Researcher: The target is a Staphylococcus acetyltransferase: MTIRCAKDNELKLINKVIPKLFKEAMMVNFDLSDASLRDMSNQLLLQGAKYYVLIEENICKGFVLIDKKTDYLEQQDYGFIYELYVFEGYRRQGFAKKLIYFVNDFFKSQHIGEVRLNVNVQNKARLLYEKVGFQERNITMSMKVVE

The starting design is a 77-residue minibinder: MVEEFKVELKNSPELFFFFPYLDNRIDKLLKEVPGVKLVEVTLYKRKDKDGKPYILAVVRFFDKNGKQLGEFLIELR

A model of the two together, with the target as the first chain:
């Protein structure tokens, strides 16, 4: 098993699944085009974010898109996970967890002590994130106004 | 140094999901504009003339006295 920076063939594979990734992550239909969603990820690459791919048995099993960000209020850098995806058919085999551990080690080697991500509270991936050590920072709450 | 960072989401709380996809461009702007103390970002879901949705971010920078130092439009299409 190897986790490494994506090559051009993996980038093409990743680009094909970006719309599905957003659909699964958002839990709601936001009605952006597939092209728009792909361009948002591509713009991050142009700005320095990188895809890392998990390769096992010469097969790309999943990927993560990460970059360093600055918290200007705290004046400290943190790592950010933009995208985390395990291809259908390889799920529930611990690959997402392995990708997260890679990300922790990646930013630890850069002397960055915190990694953040955003997740919808209804997204079941939240349970995995909590299990591996993520803690809630911000929550949006709603209350129905009863007539 | 930035002392305050405000984000407003117009008409769709799901817009917050897209904020990380644009904040690197805000970071780049912050390096180019001195004296910024307050950043205000307003996110909109918009439609173009053909009815295609996109996201508009209006980014405003202010100094310590509340003077506007700049206004920038970022589109996620």
């Amino acid at each position: 098993m190897t986790i490494r920076c994506a090559k051009d063939n993996e980038l093409k594979l990743i680009n094909k699944v970006i719309p599905k990734l957003f659909k699964e992550a958002m839990m709601v239909n936001f009605d952006l085009s597939d092209a728009s969603l792909r361009d948002m990820s591509n713009q991050l690459l142009l700005q320095g974010a990188k895809y890392y791919v998990l390769i096992e048995e010469n097969i790309c099993k999943g990927f993560v898109l990460i970059d360093k960000k600055t918290d200007y209020l705290e004046q400290q850098d943190y790592g950010f996970i933009y995208e985390l995806y395990v291809f259908e058919g390889y799920r529930r085999q611990g690959f997402a967890k392995k990708l997260i551990y890679f990300v922790n080690d990646f930013f630890k080697s850069q002397h960055i002590g915190e990694v953040r991500l955003n997740v919808n509270v209804q997204n079941k991936a939240r349970l995995l994130y909590e299990k591996v050590g993520f803690q809630e920072r911000n929550i949006t709450m709603s209350m129905k106004v009863v007539e | 140094m930035v002392e305050e960072f405000k984000v407003e989401l117009k008409n769709s709380p799901e817009l917050f999901f897209f904020f990380p996809y644009l904040d690197n461009r805000i970071d780049k702007l912050l390096k180019e504009v001195p004296g910024v103390k307050l950043v205000e970002v307003t996110l909109y879901k918009r439609k173009d003339k053909d009815g295609k949705p996109y996201i508009l971010a209006v980014v405003r920078f202010f100094d310590k006295n509340g003077k506007q130092l700049g206004e920038f439009l970022i589109e996620l299409r």

Where do they meet?

Modeller: The binder's first helix lies against a hydrophobic patch, including target F22, M26, F30, L32 and M40, and reaches target K69, Y72 and Y82. Its strands meet the target's F30 loop and M40. All structures and binding effects here are computed predictions, not laboratory measurements.

Researcher: Binder P20 rests against target F80 and Y82, and its backbone hydrogen-bonds to target K69. What does P20F do?

Modeller: Predicted affinity falls, and the candidate has no reliable placement. Phenylalanine may be too bulky here. The starting design remains the template, the best so far, on which mutations are made.

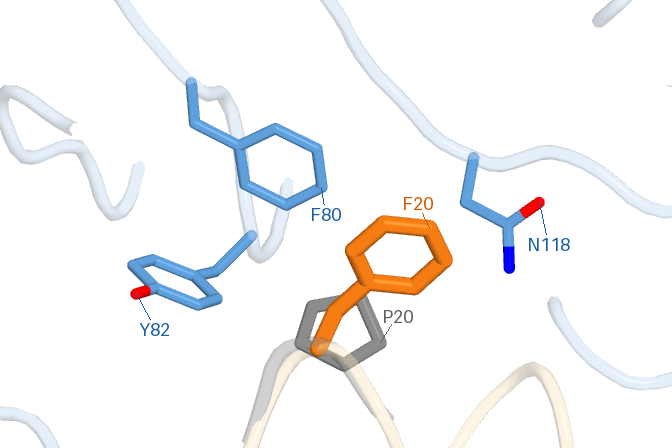
P20F beside target F80, Y82 and N118, with the old side chain gray, the new orange and the target blue. The close-ups each come from a single predicted structure, whose polar contacts are dashed; the text goes by what most predictions agree on, which may be fewer bonds.

Researcher: And P53I, where the proline touches target D31 and L32?

Modeller: Predicted affinity rises, so P53I joins the template. Isoleucine keeps both partners, though binder V2 loses its packing on target Y72. A beta-branched residue probably suits this strand better than proline.

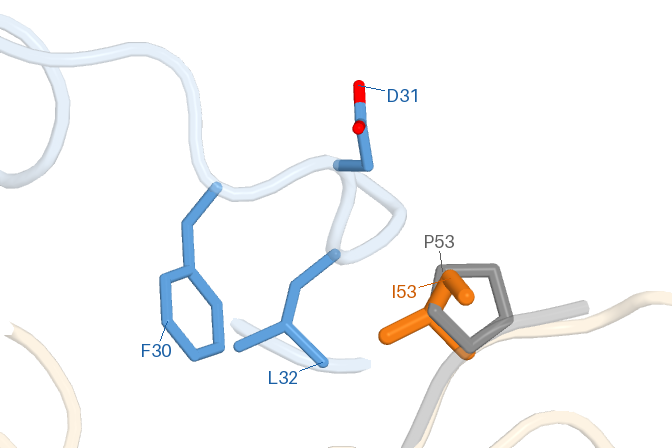
P53I beside target F30, D31 and L32.

Researcher: What about P20Y, back at the proline against target F80 and Y82?

Modeller: Predicted affinity falls sharply, and the binding arrangement is uncertain. Both aromatic replacements suggest a need for proline's compactness or backbone shape.

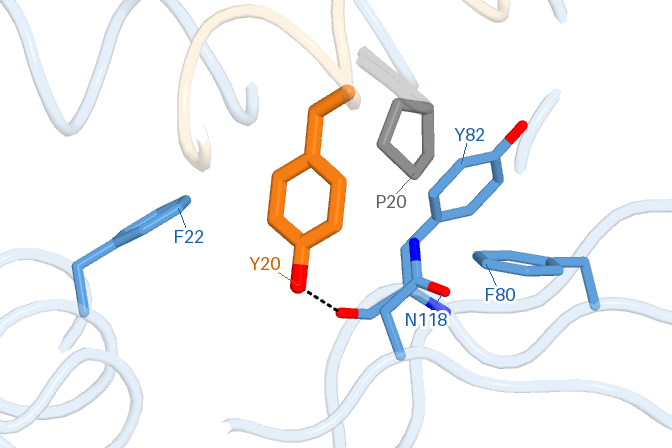
P20Y with target F22, F80, Y82 and N118.

Researcher: Binder F18 sits among target F22, M26, F30, L32 and M40. How does F18Y fare?

Modeller: There is a large fall in predicted affinity, with no dependable pose. Tyrosine adds only a hydroxyl, which is probably costly to bury among these nonpolar groups.

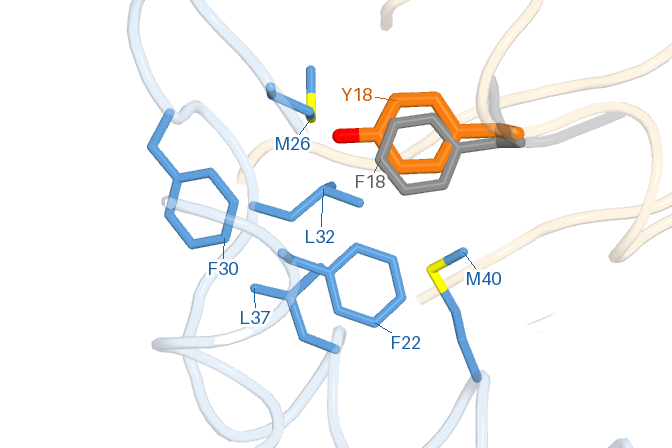
F18Y among target F22, M26, F30, L32, L37 and M40.

Researcher: Binder D27 lies against target Y72. What happens with D27W?

Modeller: Predicted affinity rises substantially, and W27 is carried forward. Its partner is still target Y72, but the broad indole ring likely covers that tyrosine better than a small, charged aspartate.

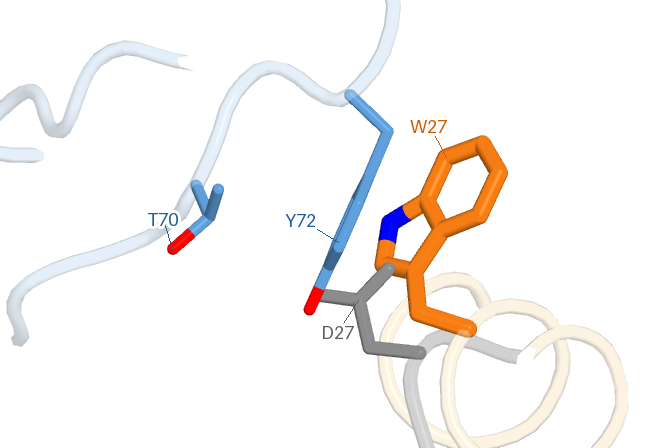
D27W beside target T70 and Y72.

Researcher: Consider M1Q, R25A and L76Q together. Binder M1 contacts target Q75, R25 grazes target Q47, and L76 rests on target M40.

Modeller: Predicted affinity rises, and all three enter the template. Binder Q76 keeps target M40 and adds a hydrogen bond to target D39, while Q1 only brushes target Q75 and A25 has no lasting contact. Binder F16 and F18 gain target N118 and L37, respectively. The new bond may help, but no mutation can be credited alone.

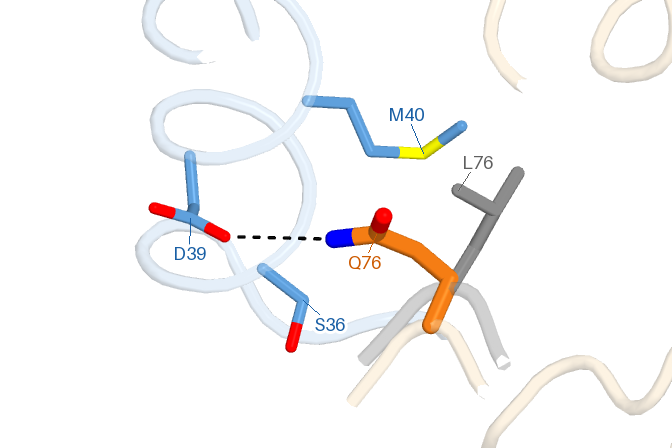
L76Q with target S36, D39 and M40.

Researcher: What about P20D, N24D and K45P? Binder P20 meets target K69, F80 and Y82, and N24 hydrogen-bonds to target Q47 and K69. Binder K45 lies against target F30 and hydrogen-bonds to its backbone.

Modeller: Predicted affinity falls steeply, leaving no trustworthy contacts to read. Proline could disrupt the strand, and the aspartates could be costly to bury, but the effects cannot be separated.

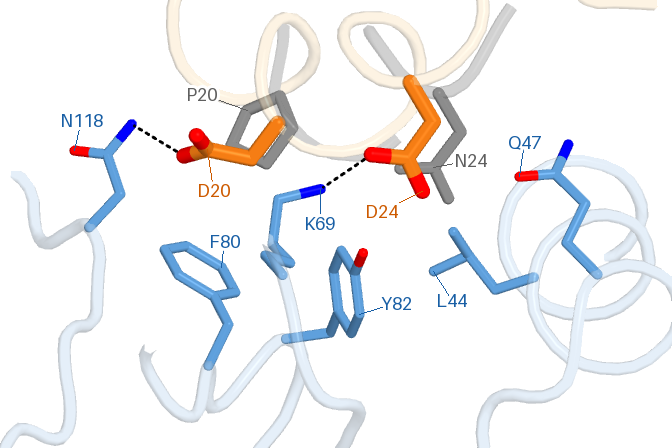
P20D and N24D with target L44, Q47, K69, F80, Y82 and N118.

Researcher: Binder K52 just brushes target S33 and S36. What does K52R change?

Modeller: Predicted affinity is essentially unchanged, so the template keeps lysine. Arginine finds no steady partner, suggesting a peripheral position.

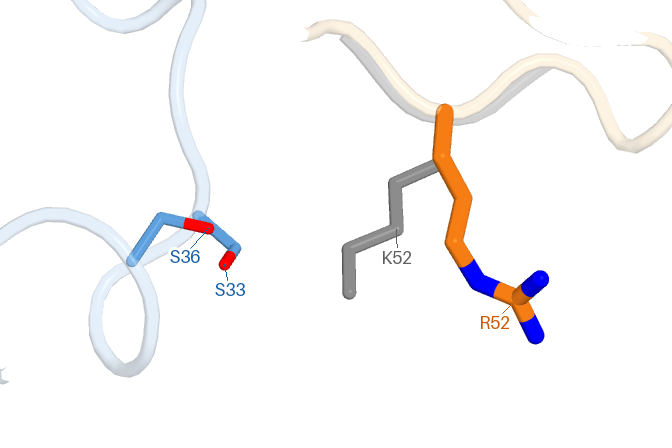
K52R near target S33 and S36.

Researcher: And S12I, L30A and K45E? Binder S12 grazes target F30, L30 leans on target Y72, and K45 holds target F30.

Modeller: Together they bring a large fall in predicted affinity. None of the new residues keeps steady contact. Binder E14 loses target M26 and F30, and binder F16 loses target N118, although binder K31 gains a hydrogen bond to target Y72. Glutamate cannot donate lysine's hydrogen bond, which may be part of the cost.

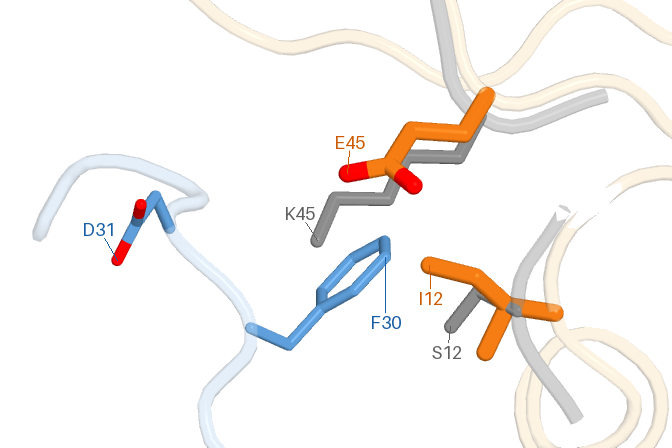
K45E and S12I near target F30 and D31.

Researcher: How about K52H, replacing the lysine that skims target S33 and S36?

Modeller: Predicted affinity holds about level, and the template stands. Like arginine, histidine makes no persistent contact.

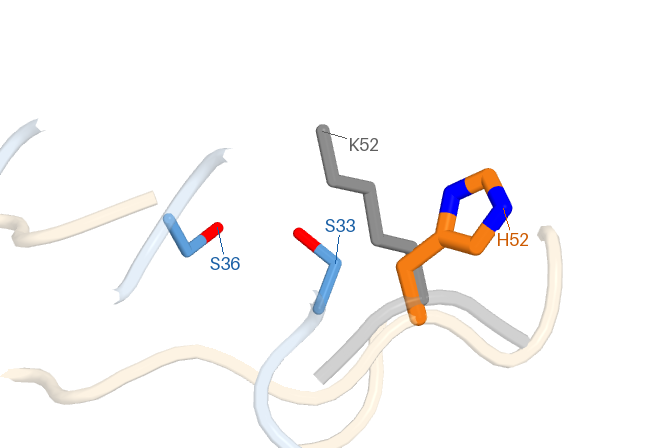
K52H near target S33 and S36.

Researcher: Binder K45 has both packing and a hydrogen bond with target F30. What does K45F do alone?

Modeller: Predicted affinity falls markedly. Phenylalanine meets target L32 instead, and binder L15 and I55 both lose target F30, with I55 gaining target M40. Lysine's bond may keep that loop aligned with its neighbours.

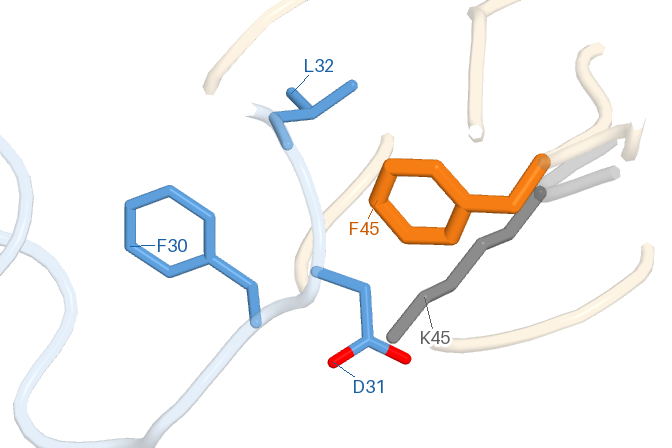
K45F beside target F30, D31 and L32.

Researcher: Take F16E, F17L and W27E. Binder F16 touches target N118, F17 covers target A25 and M26, and W27 lies on target Y72.

Modeller: This candidate's predicted affinity falls heavily, and its placement is unresolved. Removing three aromatic side chains probably strips away useful packing, though each one's share is unknown.

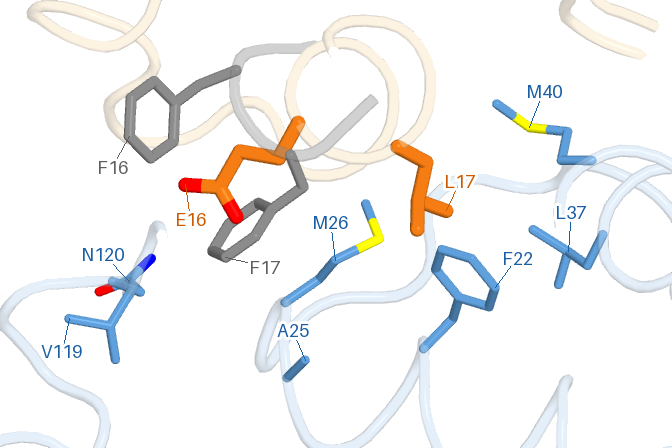
F17L and F16E, overlaid on the template's pose, near target F22, A25, M26, L37, M40, V119 and N120.

Researcher: Binder D23 forms a salt bridge with target K69. What follows from D23S?

Modeller: A sharp fall in predicted affinity. Serine still hydrogen-bonds to target K69, but binder P20 loses its backbone bond to that lysine, and binder Y21 loses target Y82. The negative charge likely helps position the lysine in a way a neutral hydroxyl cannot.

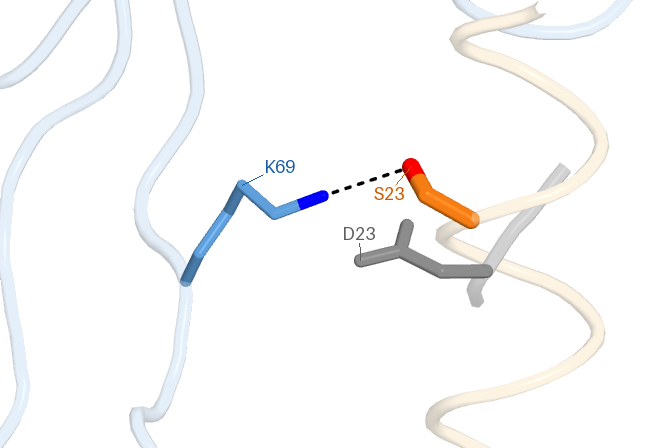
D23S beside target K69.

Researcher: What of V2F, E3Q and K52A? The old contacts are all faint: V2 with target Y72 and L73, E3 with target L73, and K52 with target S33 and S36.

Modeller: Predicted affinity falls. Binder F2 settles on target Y72, Q3 still grazes target L73, and A52 has no stable partner. Binder N24 gains a hydrogen bond to target Y82, but binder L30 loses target Y72. The phenylalanine may displace that leucine, though the cause is not isolated.

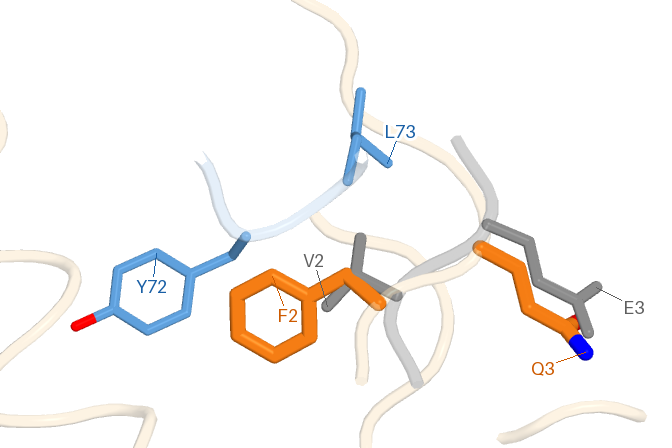
V2F and E3Q near target Y72 and L73.

Researcher: And F17I, F18Y and D23N? Binder F17 contacts target A25 and M26, F18 fills the hydrophobic patch, and D23 pairs with target K69.

Modeller: Predicted affinity falls a long way, and no convincing pose emerges. F18Y was already costly alone, and asparagine, like serine, removes the charge facing target K69. The effect of F17I stays unknown.

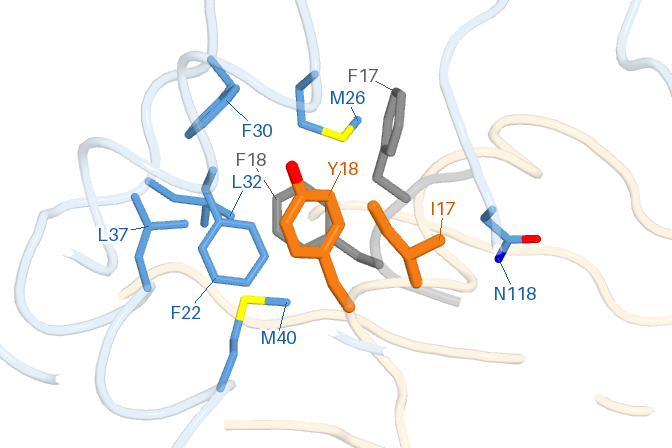
F18Y and F17I among target F22, M26, F30, L32, L37, M40 and N118.

Researcher: What does K45V do to the lysine's packing and hydrogen bond at target F30?

Modeller: Predicted affinity falls greatly. Valine still touches target F30 but makes no hydrogen bond, while binder I55 loses target F30 and binder E14 loses target M26. As with phenylalanine, hydrophobic contact alone seems a poor substitute.

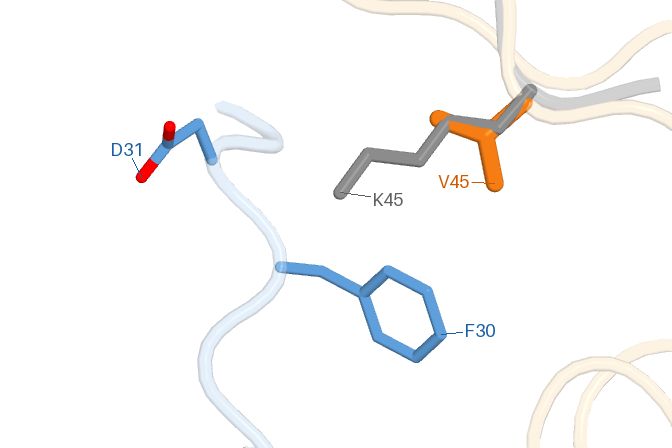
K45V beside target F30 and D31.

Researcher: Which design comes out best overall?

Modeller: The template carrying M1Q, R25A, D27W, P53I and L76Q has a confidently modelled interface and predicted affinity far above the start: QVEEFKVELKNSPELFFFFPYLDNAIWKLLKEVPGVKLVEVTLYKRKDKDGKIYILAVVRFFDKNGKQLGEFLIEQR

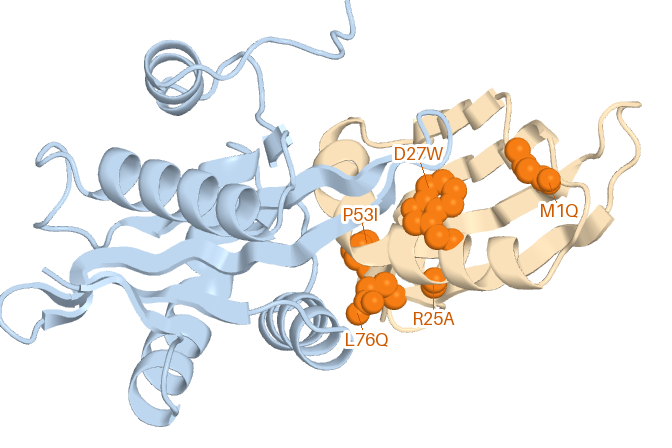
The final complex, with the target pale blue, the binder pale orange and side chains that differ from the start as orange spheres.

Researcher: What does this target want from a binder?

Modeller: The predictions favor a helix with nonpolar F18 in the target's hydrophobic patch, compact P20 against target F80 and Y82, negative D23 at target K69, and broad, aromatic W27 on target Y72. Binder F16, F17 and Y21 add aromatic packing, and Y21 and N24 add hydrogen bonds, though none is varied alone.

On the binder's strands, they favor K45 donating a hydrogen bond to the target's F30 backbone, and isoleucine over proline at 53. Binder Q76 may help through target D39, while binder position 52 tolerates arginine or histidine. They argue against aromatic bulk at binder position 20, an added hydroxyl at 18, losing the charge at 23, and trading the lysine at 45 for a purely hydrophobic side chain.